Nanobody design against an Oxalobacteraceae thioesterase

Target, a thioesterase superfamily protein or one domain of it: MKFTLPIQIRFAHCDPAGIVFYPRYFEFFNTVIEDWCEHGLGSSFREMHMQLGYGLPTAHVECSFLKPSELGEILQAQLSLTKVGNTSLHVEIALLGPDAVQRVLAKMVLVLMDMKTRKAISLPVSLRQKMMPYLKEVLGTEL

Starting nanobody, numbered sequentially like the target: EVQLVESGGGLVQAGGSLRLSCVASGIIVSESLMAWYRQPPGNERDWVATIYYGSIKYADSVKGRFTVSRDNAKNTLYLQMNSLEPEDTATYYCWDSQYDIWGQGTLVTVSS

Here is the predicted structure of the unmutated complex.
Amino acid sequence: MKFTLPIQIRFAHCDPAGIVFYPRYFEFFNTVIEDWCEHGLGSSFREMHMQLGYGLPTAHVECSFLKPSELGEILQAQLSLTKVGNTSLHVEIALLGPDAVQRVLAKMVLVLMDMKTRKAISLPVSLRQKMMPYLKEVLGTEL
Amino acid sequence: EVQLVESGGGLVQAGGSLRLSCVASGIIVSESLMAWYRQPPGNERDWVATIYYGSIKYADSVKGRFTVSRDNAKNTLYLQMNSLEPEDTATYYCWDSQYDIWGQGTLVTVSS
């Protein structure tokens, strides 16, 4: 399945022509990941950082800007996993416009990290199990 | 379990009106990006309209004649079709973007 989140395109996100200025999409990606961790995995960034001493920093981003988004539009962000590694997640985030057309596609690699030591750590079994519903390859996309 | 069920199709005379319903289960219609599509006999599915929160968009061929709405209490998406033309004859489908699922469709036939 996909985790979804509405993203309202606001004045502060846009250039003078009312088109989203592309760096704002990266803020959207982080918001989607943070909300997914809290509402999809049951583990907020506050809990991870303040109680557990873990972080989920981004190691890699690829992004395709397929169609512009305009001031006042509401996009649907869709998050799925393409791979769950030992210490890493391969995340895909698509932003759909009100025309049902994909506006932006991001592929990201996140690493679970101990924030004191800055070392990658293995995904806990309980967290990994909560991730599995979002994994596209487990849902038979490639089979 | 996510399921979409269309209804309200039938035979109508040109110039007439018809309202289609799409009852959803397993998703919240008011929070979903959903669309209406139609498949004319012997043709591909064509996009008709999309709704997501307060944002609604229509294909040029139906603007001013068709209206999308929803009833959140019934978890139902509607397509109000006015000033129907024979070219509107098709099987109409609702679609959900999150699960990429379709209803079974409802046939609309517009007679001249």
């Amino acid at each position: 399945m996909k985790f979804t989140l509405p993203i309202q395109i606001r004045f502060a996100h846009c250039d003078p022509a009312g088109i989203v200025f592309y760096p704002r999409y990266f803020e959207f990606f982080n918001t989607v990941i943070e909300d997914w961790c809290e509402h999809g995995l049951g583990s907020s960034f506050r809990e991870m950082h303040m109680q557990l001493g873990y972080g989920l920093p981004t190691a890699h981003v690829e992004c395709s800007f397929l169609k512009p988004s305009e001031l006042g539009e509401i996009l649907q962000a869709q998050l799925s996993l393409t791979k769950v590694g030992n210490t890493s997640l391969h995340v895909e985030i698509a932003l759909l416009g009100p025309d049902a057309v994909q506006r932006v596609l991001a592929k990201m690699v996140l690493v679970l990290m101990d924030m004191k030591t800055r070392k990658a750590i293995s995904l806990p079994v309980s967290l990994r199990q909560k991730m599995m519903p979002y994994l596209k390859e487990v849902l038979g996309t490639e089979l | 379990e996510v399921q979409l069920v269309e209804s309200g199709g039938g035979l109508v005379q040109a110039g007439g009106s018809l309202r289609l319903s799409c009852v959803a289960s397993g998703i919240i219609v008011s929070e979903s990006l959903m669309a209406w599509y139609r498949q004319p006999p012997g043709n591909e599915r064509d996009w008709v309209a999309t709704i997501y929160y307060g944002s609604i968009k229509y294909a040029d061929s139906v603007k001013g004649r068709f209206t999308v709405s929803r009833d959140n209490a019934k978890n139902t998406l509607y397509l109000q079709m006015n000033s129907l033309e024979p070219e509107d004859t098709a099987t109409y489908y609702c679609w959900d973007s999150q699960y990429d699922i379709w209803g079974q469709g409802t046939l609309v036939t517009v007679s001249s």

The site combines target strand residues, including T4, P6, I74 to Q76, Q78, L96 and A100, with loop residues M1, K2, P98 and D99. All structures and changes in binding here are computed, not measured. Each step mutates the parent sequence, the best design so far. Mutated positions are always the binder's, and the residues they contact are the target's.

Step 1 is Y52F/K57T, both in CDR2. Y52 lies against P6, I74, L75 and Q76, and K57 against P98. Given this pair, the model expects greatly diminished binding. No reliable pose emerges, so the loss could stem from the missing hydroxyl, the shorter side chain at 57, or both.

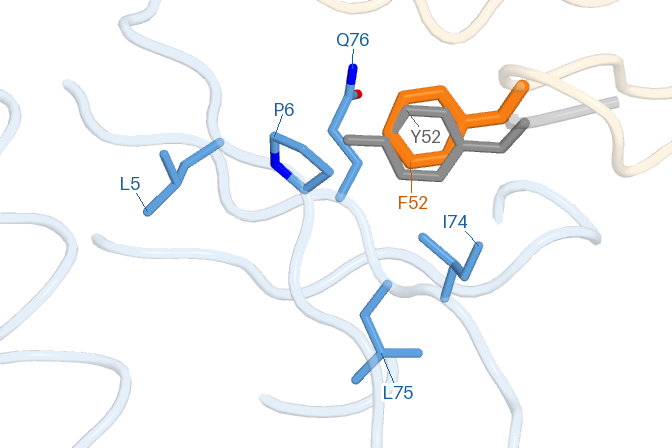
Y52F near target L5, P6, I74, L75 and Q76, with the old side chain gray, the new one orange and target residues blue. In every panel, a dashed line is a polar contact in that particular model; some don't hold up in repeat predictions, and the text doesn't count them.

Step 2 is E31H/S97Q. E31 in CDR1 grazes Q76, while S97 in CDR3 hydrogen bonds to Q76 and, through its backbone, to Q78. The variant is predicted to bind much less tightly than the parent sequence. Its placement is uncertain, though glutamine may be too long for the space serine occupies.

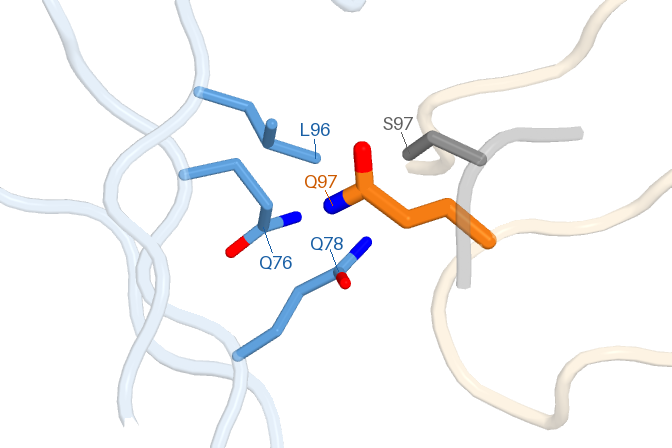
S97Q near target Q76, Q78 and L96.

Step 3 is L33S/Y53F. L33 in CDR1 rests on Q76 and L96, and Y53 in CDR2 on P6. Compared with the parent sequence, this binder shows a large predicted loss of affinity. The model cannot place it confidently. Serine gives up nonpolar surface, a plausible cost, but Y53F may also contribute.

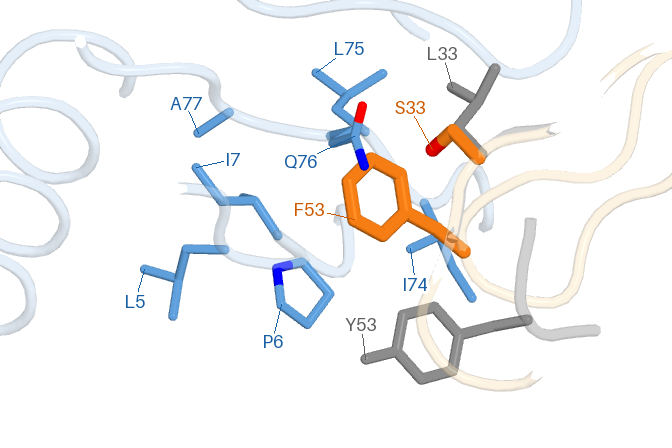
L33S/Y53F overlaid on the parent pose, with target L5 to I7 and I74 to A77.

Step 4, S32Y/S97M, changes a CDR1 serine that skims Q76 and the CDR3 serine bonded to Q76 and Q78. The model expects far weaker binding and finds no dependable pose. Both side chains grow considerably, so either could crowd the strand.

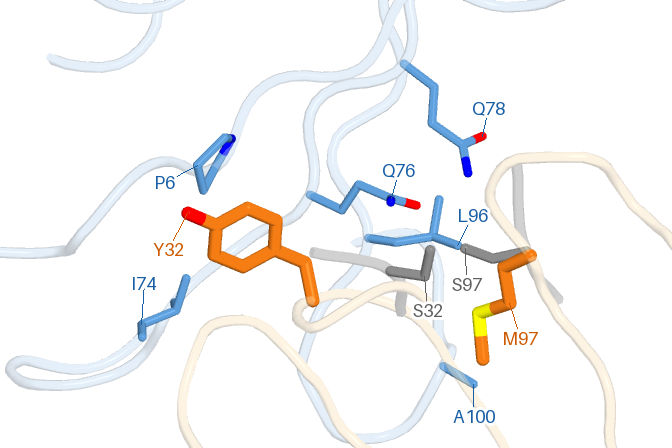
S32Y/S97M overlaid on the parent pose, with target P6, I74, Q76, Q78, L96 and A100.

Step 5 is T50V/Y52L, where T50 in CDR2 touches P98 and Y52 covers P6 and I74 to Q76. The modelled complex is much weaker than that of the parent sequence. No clear pose results. Losing the threonine hydroxyl or the broad tyrosine ring could be responsible.

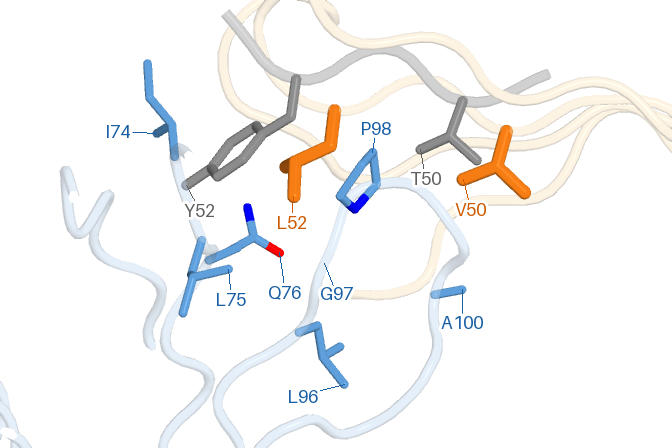
T50V/Y52L near target I74 to Q76, L96 to P98 and A100.

Step 6 is S55M/S97A. S55 in CDR2 only brushes P98, and S97 holds its bonds to Q76 and Q78. The variant shows a predicted gain in affinity and becomes the parent sequence. M55 reaches E73, I74 and P98, while A97 gives up the Q76 bond and keeps the backbone bond to Q78. The serine hydroxyl thus seems dispensable, although neither mutation can be credited separately.

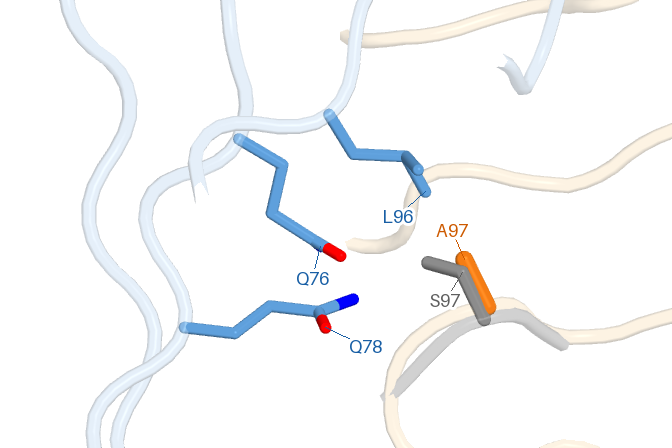
S97A near target Q76, Q78 and L96.

Step 7 is L33F, at a leucine that now contacts just Q76. With this mutation, expected binding falls sharply, and no trustworthy pose is found. The ring may be hard to accommodate among this parent's other side chains.

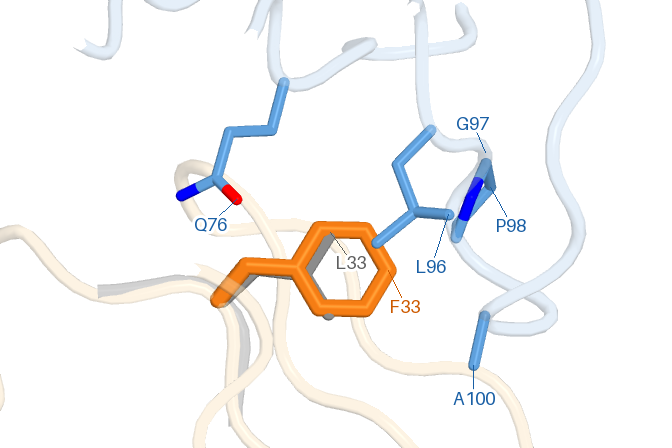
L33F overlaid on the parent pose, with target Q76, L96 to P98 and A100.

Step 8 is G54S, at a CDR2 glycine in faint contact with I74. The variant is predicted to bind far less tightly than the parent sequence. Serine touches I74 just as lightly, so the contacts offer no explanation. The turn may need a backbone shape that glycine adopts most easily.

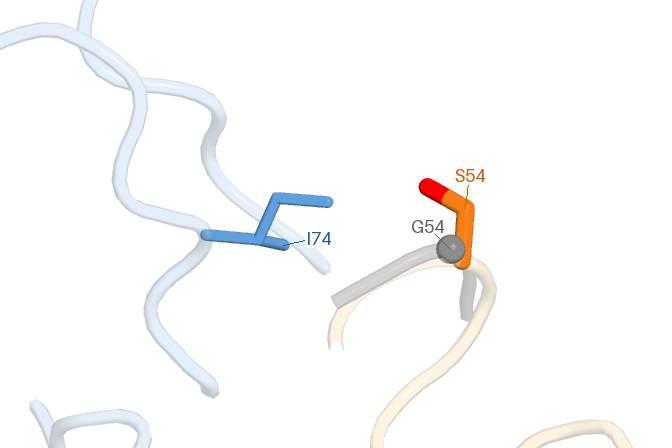
G54S near target I74.

Step 9 is L33I/Y52W, changing the leucine on Q76 and the tyrosine across P6 and I74 to Q76. Predicted affinity drops steeply relative to the parent sequence. The pose is unresolved, and either isoleucine's branching near the backbone or tryptophan's larger ring could spoil the fit.

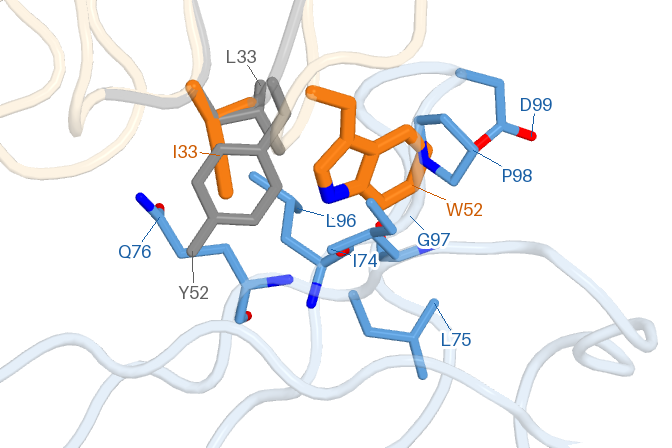
L33I/Y52W overlaid on the parent pose, with target I74 to Q76 and L96 to D99.

Step 10 is K57L. The lysine now lies along P98 and D99, near the like charge of target R103. The model expects greatly reduced binding and settles on no pose. Any relief from repulsion appears to be outweighed, perhaps because lysine's reach and positive charge suit the acidic D99.

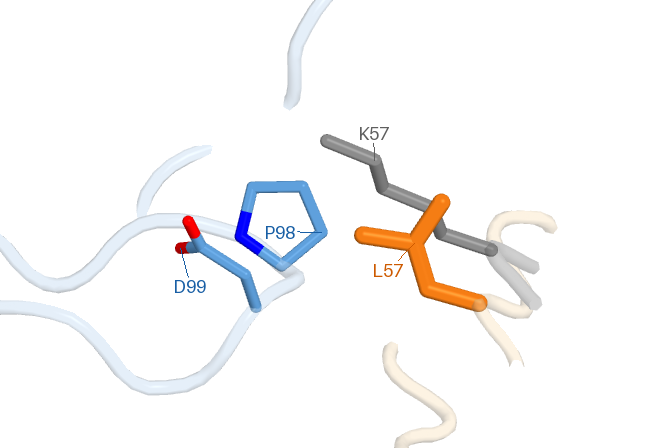
K57L near target P98 and D99.

Step 11 is Y52I/Q98P. Y52 spans P6 and I74 to Q76, while Q98 in CDR3 hydrogen bonds to the backbone of K2 and leans on T4. The computed complex is much weaker than the parent's, with no convincing pose. Isoleucine lacks a flat ring, and proline cannot donate a hydrogen bond, so either could matter.

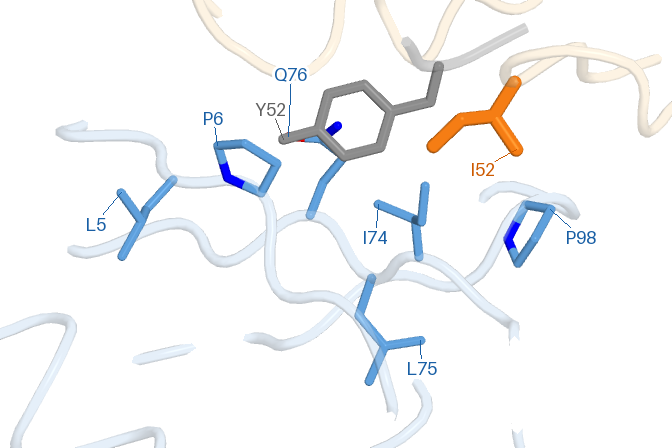
Y52I near target L5, P6, I74 to Q76 and P98.

Step 12 is W95Y, at the base of CDR3, where the tryptophan meets A100. Against the parent sequence, the binder shows a predicted loss of affinity. Y95 makes no lasting target contact, which suggests that the larger ring is needed to span the gap.

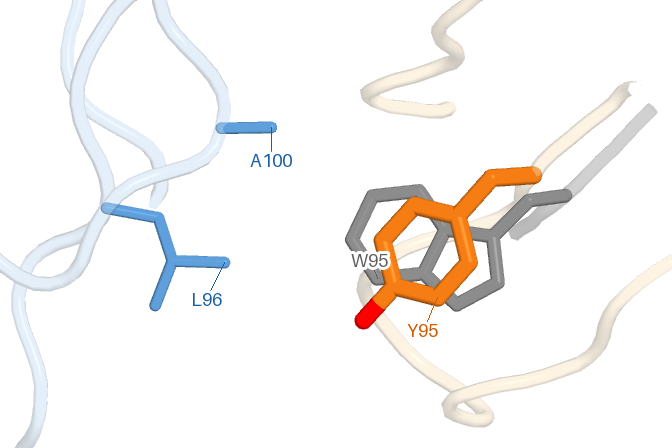
W95Y near target L96 and A100.

Step 13 is M34L, at a CDR1 residue with no persistent target contact. The model expects improved binding, and the variant becomes the parent sequence. L34 also stays clear of the target, so contacts do not account for the gain. This position usually points into the nanobody core, where leucine may support the loop differently.

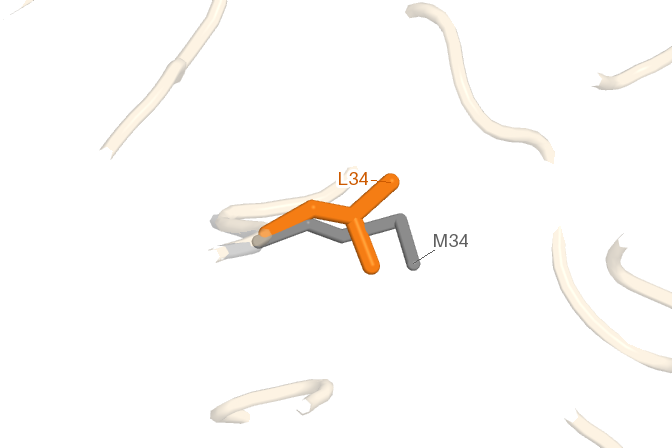
M34L, with no target residue close enough to be drawn.

Step 14 is K57S/Q98N, shortening the lysine on P98 and D99 and the glutamine at K2 and T4. The variant is predicted to bind much less tightly than the parent sequence. N98 keeps the bond to the K2 backbone and touches K2 and T4, and binder Y99 picks up M1. S57 retains P98 but loses D99, making it the likelier cause, though it is not tested alone.

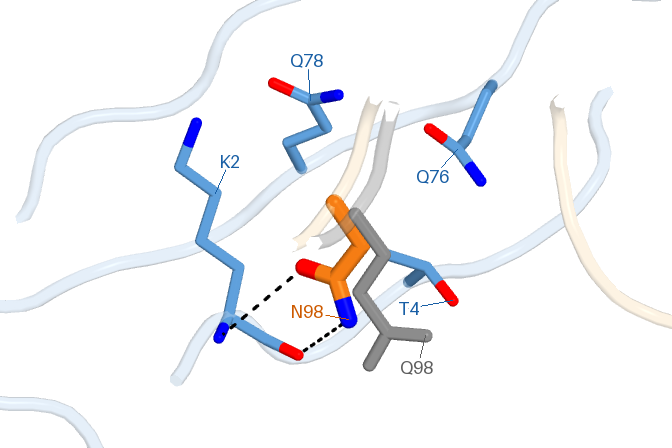
Q98N near target K2, T4, Q76 and Q78.

Step 15 is L33N, again at the leucine against Q76. The binder suffers a large predicted loss of affinity and cannot be placed reliably. Asparagine is close to leucine in size, so its polarity is the probable difficulty.

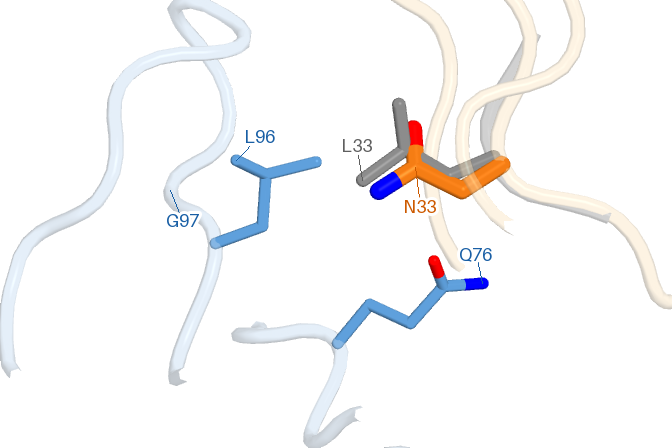
L33N overlaid on the parent pose, with target Q76, L96 and G97.

Step 16 is M55L/K57Y. M55 contacts E73, I74 and P98, and K57 contacts P98 and D99. Expected binding is greatly diminished, and the pose is uncertain. Losing the lysine could be enough, as in step 10, so little can be said about L55.

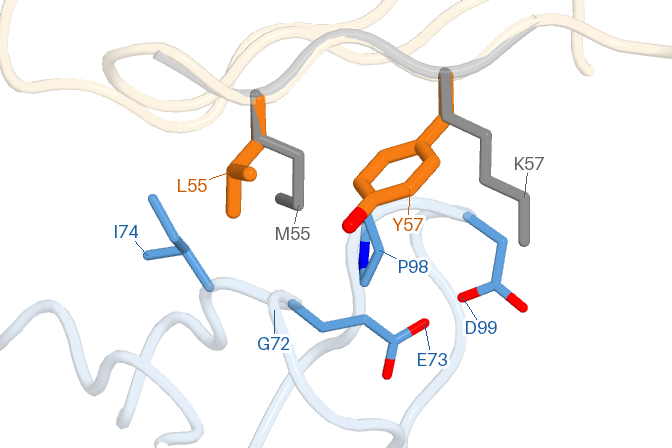
M55L/K57Y overlaid on the parent pose, with target G72 to I74, P98 and D99.

Step 17 is M55I/A97H, changing the methionine on E73, I74 and P98 and the alanine whose backbone bonds to Q78. The modelled complex is far weaker than the parent's and has no settled geometry. Crowding at 97 would agree with steps 2 and 4, but each of these variants carries a second mutation.

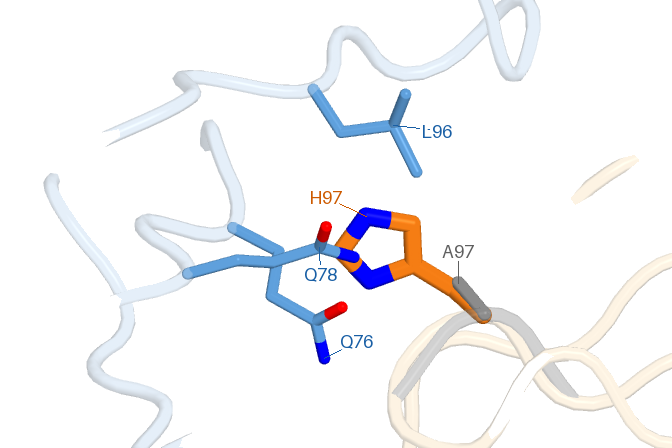
A97H overlaid on the parent pose, with target Q76, Q78 and L96.

Step 18 is L33F/M55S, replacing the leucine on Q76 and the methionine on E73, I74 and P98. The binder shows a predicted gain in affinity and becomes the parent sequence. F33 covers Q76, L96, G97 and A100. The restored S55 touches only I74, and A97 loses its backbone bond to Q78. Broader packing by the ring plausibly offsets these losses. Since L33F alone fares badly in step 7, its value seems to depend on S55, L34 or both.

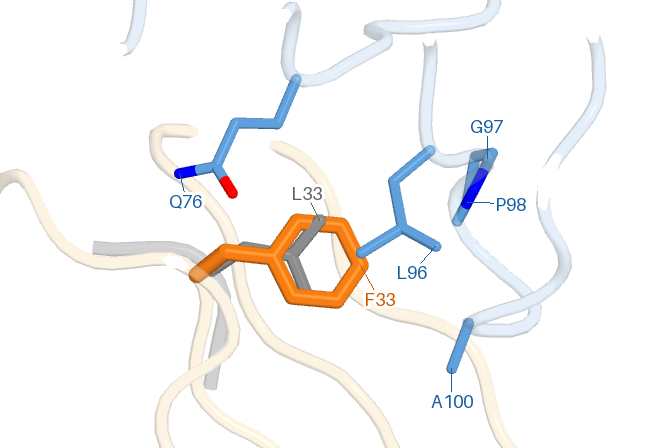
L33F near target Q76, L96 to P98 and A100.

The best design overall carries L33F/M34L/S97A. It has a confidently modelled interface and is predicted to bind far better than the starting nanobody.

Final sequence: EVQLVESGGGLVQAGGSLRLSCVASGIIVSESFLAWYRQPPGNERDWVATIYYGSIKYADSVKGRFTVSRDNAKNTLYLQMNSLEPEDTATYYCWDAQYDIWGQGTLVTVSS

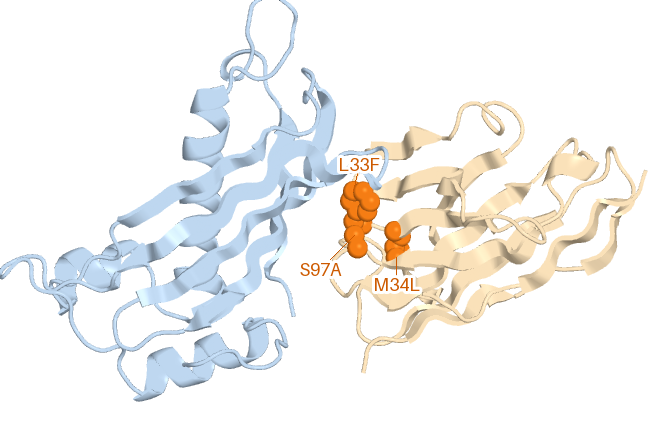
The final complex, with the target pale blue, the binder pale orange and side chains that differ from the start as orange spheres.

For this target, the predictions favor aromatic side chains over the strands: binder F33 on Q76, L96, G97 and A100, W95 on L96, Y52 across P6 and I74 to Q76, and Y53 on P6. The support for F33 comes only in combination with L34 and S55, and the tyrosines are never mutated alone. At the target's P98 and D99 loop, they favor the long, positive K57, alongside T50 bonding to the P98 backbone and framework W47 against D99. At the other edge, an amide side chain at binder position 98 bonds to the backbone of target K2.

They also favor glycine at binder position 54, leucine at 34 and, less certainly, a small residue at 97. The changes to avoid are a polar residue at 33, a smaller ring at 95, replacement of K57, and probably bulk at 97 or replacement of Y52.